# Fitting a minibinder to an Advenella phage protein

How can a small protein cover oily side chains while also satisfying the charged ones beside them? That is the problem posed by this HK97 gp10 family phage protein from Advenella, where hydrophobic helix surfaces and a strand edge adjoin many lysines and arginines.

Target sequence: MADIDIKGIDNVLNTLNKLPRDVASSSQGGMVNLSMRKGARLIQAKQKVMLQASIDKNGSESTGLLMKNLQIKRGRTNNGHKLVLTVRRKSYPKKEGQKKAATTRQTAQLMEYGSSHQPEQPWVRPAFVATASTSIATITDDLKKRVDKAAQKYLSEGK

Starting 80-residue binder: MKKKKKKVKGRYIVTIIPFLSKPNGIPPVLKLYELDKEELEELDKIEEKKDKKKKNDEDEDEDFSEEEIEFFDRIEEELQ

Predicted complex (target, then binder):
Amino acid sequence: MADIDIKGIDNVLNTLNKLPRDVASSSQGGMVNLSMRKGARLIQAKQKVMLQASIDKNGSESTGLLMKNLQIKRGRTNNGHKLVLTVRRKSYPKKEGQKKAATTRQTAQLMEYGSSHQPEQPWVRPAFVATASTSIATITDDLKKRVDKAAQKYLSEGK
Amino acid sequence: MKKKKKKVKGRYIVTIIPFLSKPNGIPPVLKLYELDKEELEELDKIEEKKDKKKKNDEDEDEDFSEEEIEFFDRIEEELQ
């Protein structure tokens, strides 16, 4: 049950699609992307809190590299935009006898799911659960405000 | 070729599917997707190539490369 649908956002997206492109001085994808970043930042902030708590419970093996490399990436599809919260891949220094250095993504996985030697201390799954509804509301509200502002600017300039 | 994949430990992708043009206006859908081992290796190769070409000293917010866009578009289709 990881998927969450938004009912109120359809009305905002339909309105955005009907605005003339010259009313929105930037592309329509620009407003959507900006609003989605606000929602993504709420999730990432919770990820950081949960990750720090997990590190504290297990003792510090972290150089801070994982925390420093939580990232939000953005991109386009053929018909829109998406944001992805992920971990930027960085390598730790090699330890004696290792063929390959450990990476931030391996550490993220170890913290989330644990191993035979370490209990899991999840930080991604609970951050998602804790913030999903608030993030959707934040995206919806911010996008509505941006669309309303663009429409108001159009009306005031048409006078 | 939709094959049920055995769960592989841990992935942390939240995909927000933004505004699409008519008639494909789909609202944002927050998703948590777990990459399998092969998908993670593919993403690692894409990003390792990027690191070699260019030092990535930018902020936490950055654009996808074209290869990353194609990868995540493929993942999004698998979620359907």

All structures and binding outcomes here come from computer prediction, not from experiment.

The starting binder pairs its first strand with the target's strand at L83 and L85, and faces the basic residues with an acidic loop and two helices. A script chooses the replacements, all in the binder. Each mutant is made from and compared with the template, the best design so far, and supersedes it only after a predicted gain.

## 1. I69L

Binder I69, in the second helix, rests against target R76. How does its isomer leucine fare?

Prediction: A loss. The mutant cannot be placed reliably on the target, so the cause is uncertain, though branching may matter here.

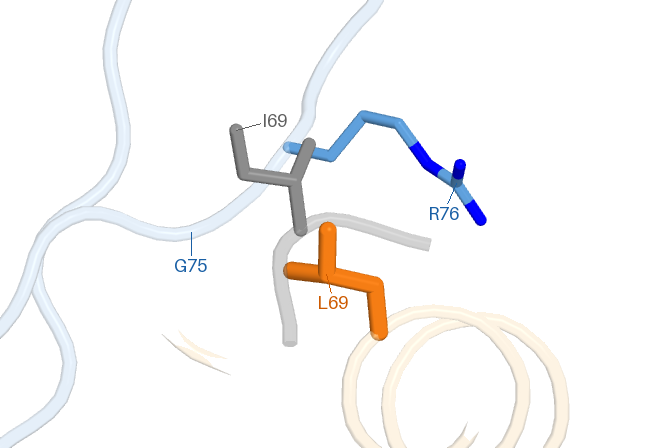
I69L near target G75 and R76, with the old side chain gray, the new one orange and target residues blue. These views use one predicted model apiece and draw its polar contacts as dashes; the text goes by what most predictions agree on, which may be fewer bonds.

## 2. R11Q

Binder loop residue R11 only grazes target R105, Q109 and Y113. What does removing its charge do?

Prediction: No real change. Glutamine still brushes target Q109 and Y113, suggesting that the charge contributes little.

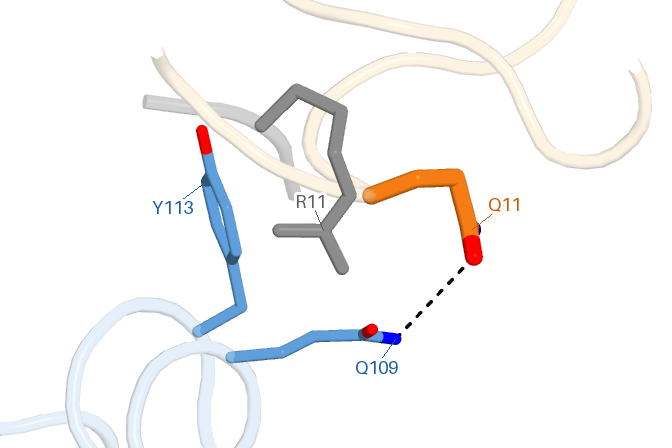
R11Q near target Q109 and Y113, with the old binder laid onto the new pose.

## 3. Y12L+P18Y

In the binder's first strand, Y12 contacts target E112, Y113 and V124, while P18 meets target M36, G80 and H81. What happens when one position loses an aromatic ring and the other acquires one?

Prediction: Roughly a tie. The modelled pose is unreliable, so neither replacement can be interpreted structurally.

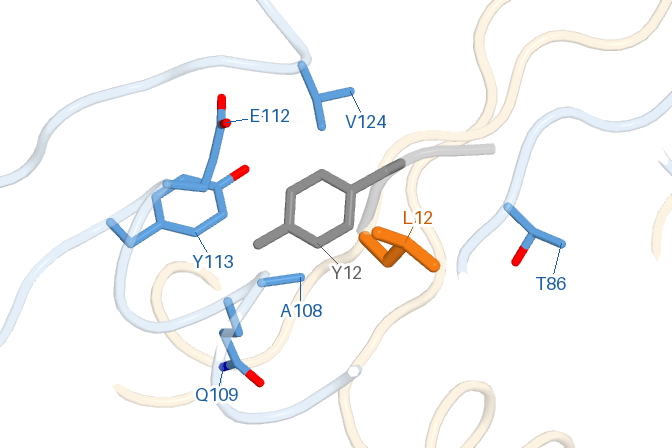
Y12L, laid onto the earlier design's pose, near target E112, Y113 and V124.

## 4. D44S+F64L

Binder D44, in the first helix, forms a salt bridge with target R105. Binder loop residue F64 lies against target K73, R74, G75 and V84. What follows from shrinking both?

Prediction: Binding stays about level. Serine gives up the salt bridge, while leucine keeps phenylalanine's partners and its backbone hydrogen bond to target R74. The ring appears dispensable, although the two effects could offset each other.

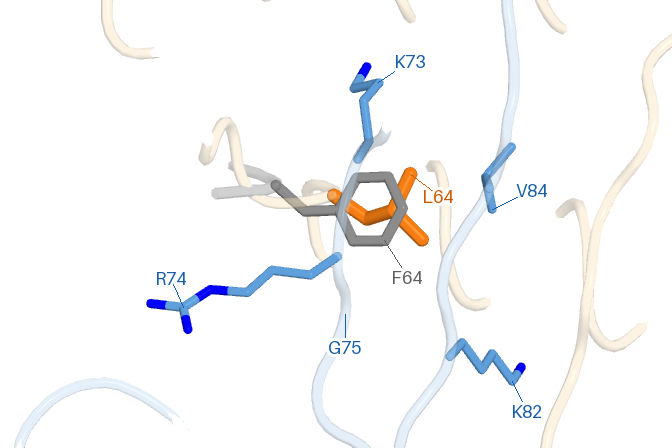
F64L beside target K73, R74, G75, K82 and V84.

## 5. K22R+L43Q+D73E

Binder loop residue K22 has no stable partner. In the binder's helices, L43 touches target R105 and D73 pairs with target K82. How does this charge-preserving combination perform?

Prediction: The result is a loss, with no trustworthy pose. Glutamine may spoil hydrophobic packing at position 43, but no single replacement can be blamed.

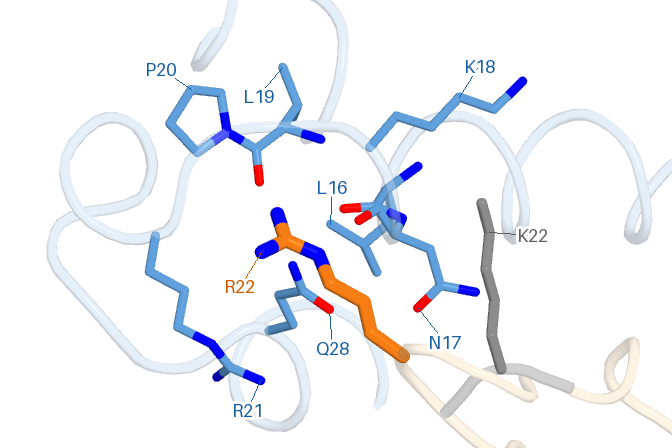
K22R, laid onto the earlier design's pose, near target N17, K18 and R21.

## 6. P27E

Binder loop residue P27 lightly brushes target I6, I9 and L13. What does an acid do here?

Prediction: Neither gain nor loss. Glutamate's contacts are uncertain because the pose is, but proline seems inessential.

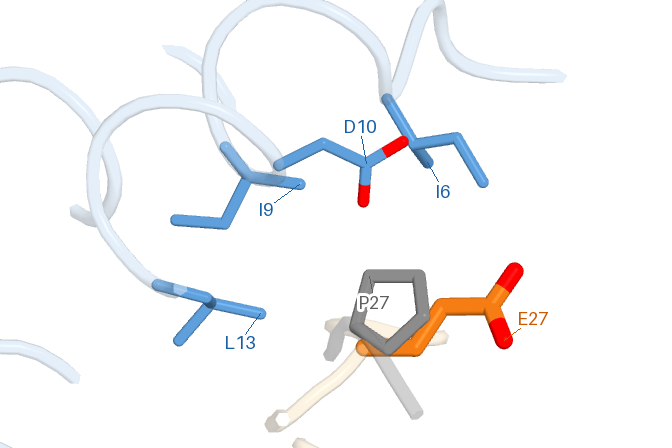
P27E near target I6, I9, D10 and L13.

## 7. D44E

Binder D44 pairs with target R105. What comes of keeping the charge and adding a methylene group?

Prediction: A gain, and D44E enters the template. Glutamate keeps the R105 salt bridge and also pairs with target R89. Extra reach probably lets it serve both arginines. Since serine was tolerated in mutant 4, the benefit seems to lie in the added partner more than the original one.

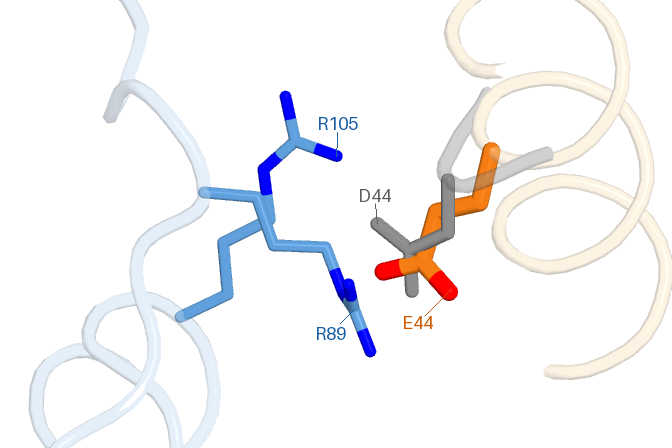
D44E with target R89 and R105.

## 8. F64Y

Binder F64 now contacts target K73, R74, G75, K82 and V84. What is the effect of adding a hydroxyl?

Prediction: This mutant registers a loss and has no dependable pose. Given that leucine was tolerated, the site may lack room or a hydrogen-bond partner for the hydroxyl.

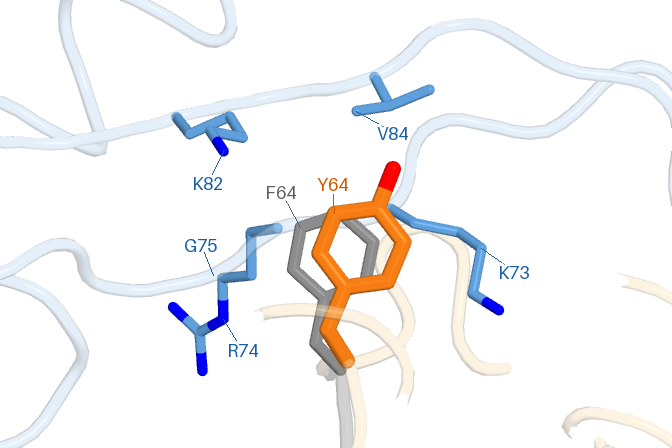
F64Y beside target K73, R74, G75, K82 and V84.

## 9. F72Q

Binder F72, in the second helix, covers target K82 and V84. How does a polar amide compare?

Prediction: Glutamine brings a loss. No reliable pose is available, but an amide is plausibly a poor cover for valine and the hydrocarbon stem of lysine.

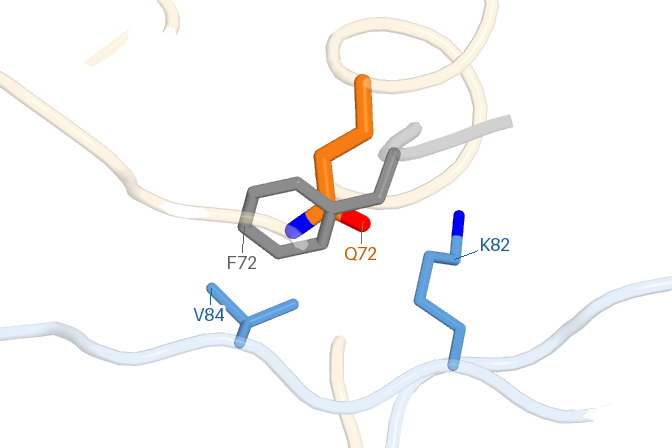
F72Q near target K82 and V84.

## 10. L30V

Binder loop residue L30 sits against target I43, F128, A132 and I136. What does a shorter hydrophobic side chain do?

Prediction: Valine gives a gain and is carried forward. It touches the same residues, so the contacts alone offer no explanation. Its compact shape may fit this patch more comfortably.

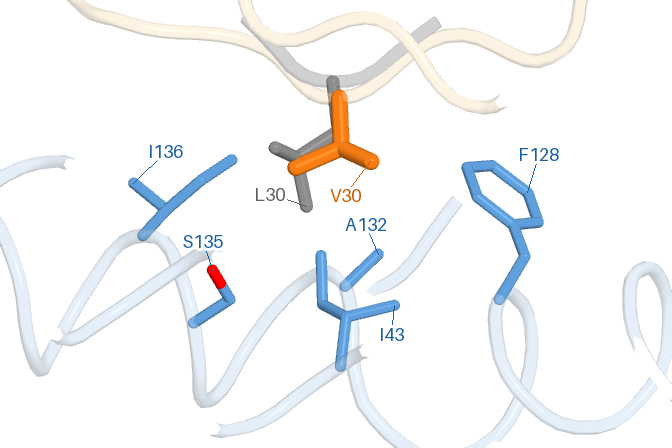
L30V among target I43, F128, A132 and I136.

## 11. L20N+I26K

Binder L20, in the first strand, skims target T77, N79 and G80, and binder loop residue I26 skims target L13. What if both become polar?

Prediction: The pair yields a gain and joins the template. Asparagine makes only glancing contact with target L13 and N79, and lysine has no steady partner. Removing poorly buried hydrophobic groups may help, but neither replacement can be credited alone.

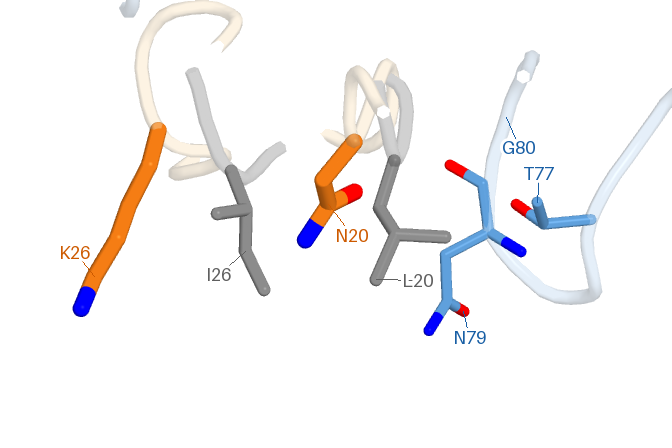
L20N+I26K, with target T77, N79 and G80.

## 12. P18S

Binder P18 now only grazes target M36, H81 and K82. How does serine compare in this strand position?

Prediction: Essentially unchanged. Serine makes the same faint contacts. Together with the tie involving P18Y, this suggests a permissive position.

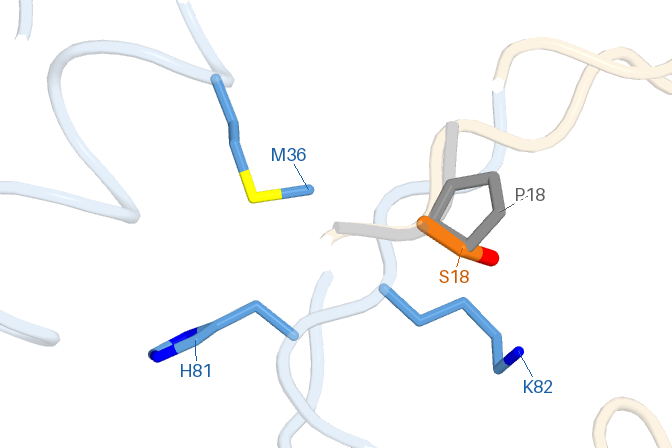
P18S near target M36, H81 and K82.

## 13. T15L+S21N

The binder's first strand now lies about one residue along from its starting register. Binder T15 hydrogen-bonds to target Q47 and pairs backbones with target L85, while binder loop residue S21 hydrogen-bonds to target N17 and N79. What do larger side chains do?

Prediction: A loss, with a shifted pose. Leucine contacts target A40 and I43 and pairs with target L83 instead, while asparagine finds no lasting partner. Leucine may pull the strand out of register, although its effect is not isolated.

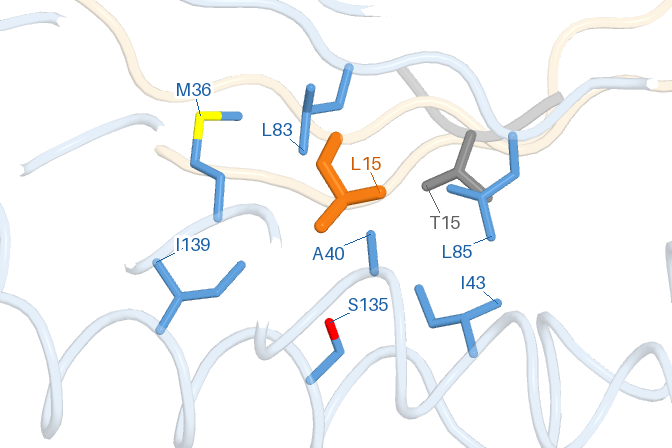
T15L near target A40, I43, L83 and L85, with the old binder laid onto the new pose.

## 14. Y12L+I13L+F64M

In the binder's first strand, Y12 hydrogen-bonds to target T86 and V87 and touches R105 and Q109, while I13 meets target E112, Y113, V124 and R125. Binder F64 lies over target K73 to G75 and V84. How does a ring-free set fare?

Prediction: Together they produce a gain and become part of the template. Binder L12 sheds the hydrogen bonds but still touches target V87 and R105. Binder L13 keeps most of its neighbours and adds a backbone hydrogen bond to target Q109. Binder M64 retains target K73, R74 and V84. Flexible nonpolar side chains may settle better here, but the credit is shared.

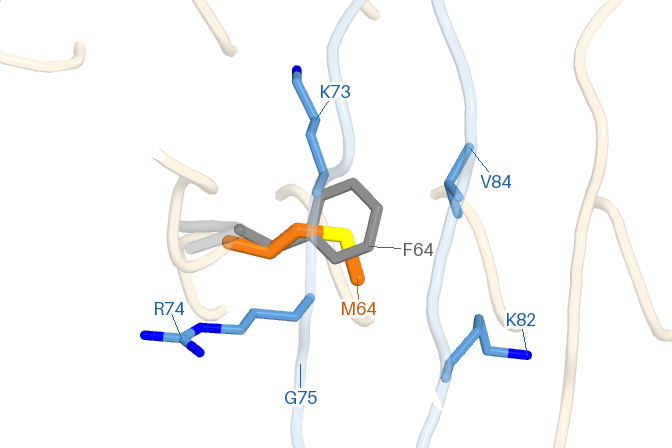
F64M beside target K73, R74, G75, K82 and V84.

## 15. I17L+F19I+P23R

In the binder's first strand, I17 contacts target M36, A40 and L85, and F19 reaches target L13, V32, M36, I139 and L143. Binder loop residue P23 touches target D10 and L13. What follows from changing all three?

Prediction: The combination is a loss. Backbone pairing survives, but leucine trades target M36 and L85 for I43, isoleucine reaches only target V32 and M36, and arginine makes no steady contact. Poorer filling of the hydrophobic surface is a likely cause.

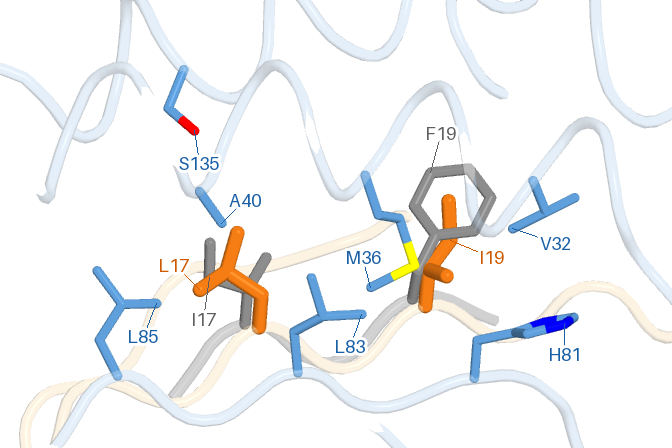
F19I+I17L near target V32, M36, A40, L83 and L85.

## 16. E47M+D59T

Binder E47, in the first helix, forms salt bridges with target K73 and R105. Binder loop residue D59 just brushes target R88. What happens without these acids?

Prediction: Removing them gives a loss. Methionine only grazes target Q71, K73 and R105, and threonine has no stable partner. The missing salt bridges of binder E47 are the likelier cause, though that replacement is not tested alone.

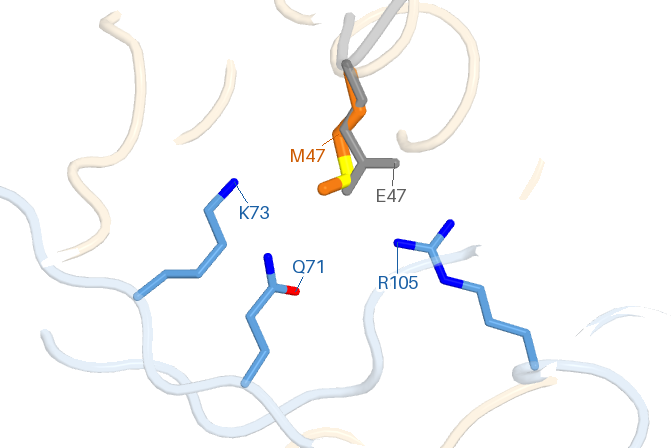
E47M near target Q71, K73 and R105.

## 17. P27R

Binder P27 now rests on target I6. What does a positive charge do in this loop?

Prediction: Little difference. Arginine leans on target I9 instead. As glutamate also tied, this position seems indifferent to charge.

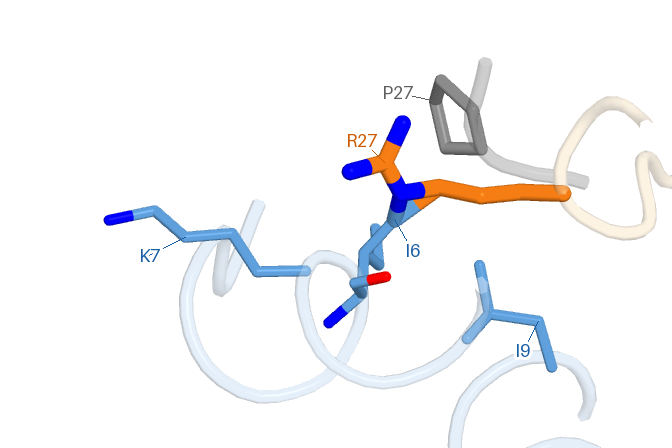
P27R near target I6, K7 and I9.

## 18. D59E

Binder D59 makes only slight contact with target R88. How does a longer acid perform?

Prediction: On a par with the template. A backbone hydrogen bond to target R88 appears, but no salt bridge, which may be why the length adds nothing evident.

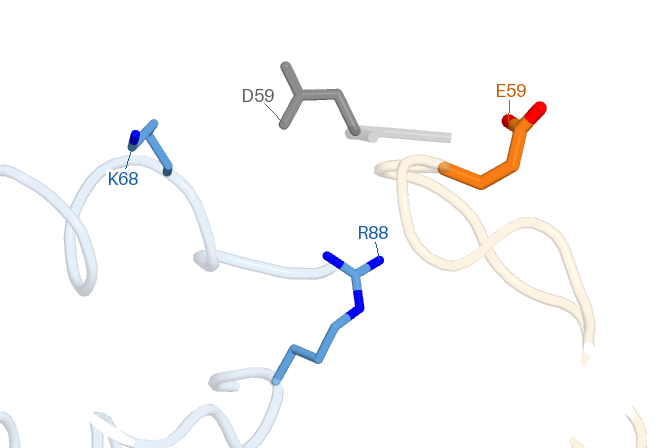
D59E near target K68 and R88.

## 19. S21D+G25A

In a binder loop, S21 hydrogen-bonds to target N17 and N79, and G25 to target D10. What do aspartate and alanine change?

Prediction: No net movement. Aspartate exchanges those bonds for a salt bridge with target R76, a hydrogen bond to H81 and contact with V32. Alanine loses the bond to target D10. New and lost interactions may cancel.

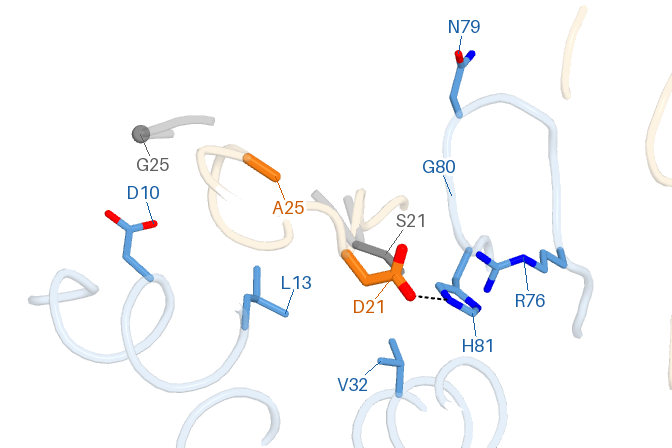
S21D+G25A near target D10, V32, R76, N79 and H81.

## What this target wants

The best design is mutant 14, carrying Y12L+I13L+L20N+I26K+L30V+D44E+F64M. It shows a large predicted gain over the start, and its interface is modelled with confidence.

Final sequence: MKKKKKKVKGRLLVTIIPFNSKPNGKPPVVKLYELDKEELEELEKIEEKKDKKKKNDEDEDEDMSEEEIEFFDRIEEELQ

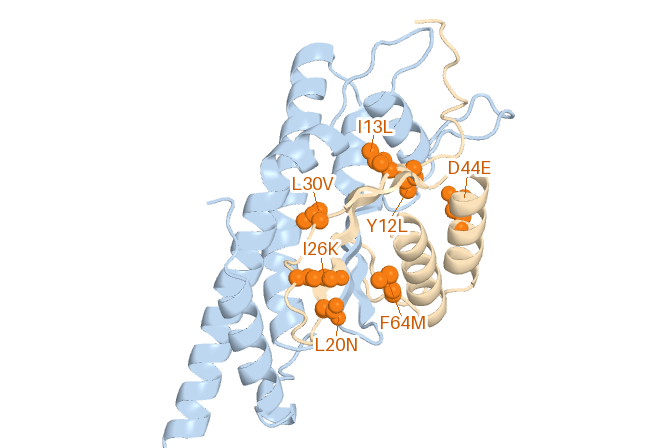
The final complex, with the target pale blue, the binder pale orange and side chains that differ from the start as orange spheres.

The predictions favor a binder strand in which T15, I17 and F19 pair with the backbone of target L85, L83 and H81, respectively. Binder I17 and F19 also cover the hydrophobic surface around target M36, while leucines suit binder positions 12 and 13. Compact valine is preferred at binder 30, facing target F128, A132 and I136. Beside target V84, the models favor nonpolar side chains such as binder M64 and F72.

Around this core, they favor acids that reach their partners: binder E44 for target R89 and R105, and binder E47 for target K73 and R105. Binder positions 18 and 27 appear tolerant, and polar residues suit 20 and 26 when introduced together.

The predictions argue against tyrosine at binder 64, glutamine at 72 and leucine at 69. Less certainly, because the replacements came in groups, they also discourage neutralizing binder E47, shrinking binder F19 or disturbing the strand's register.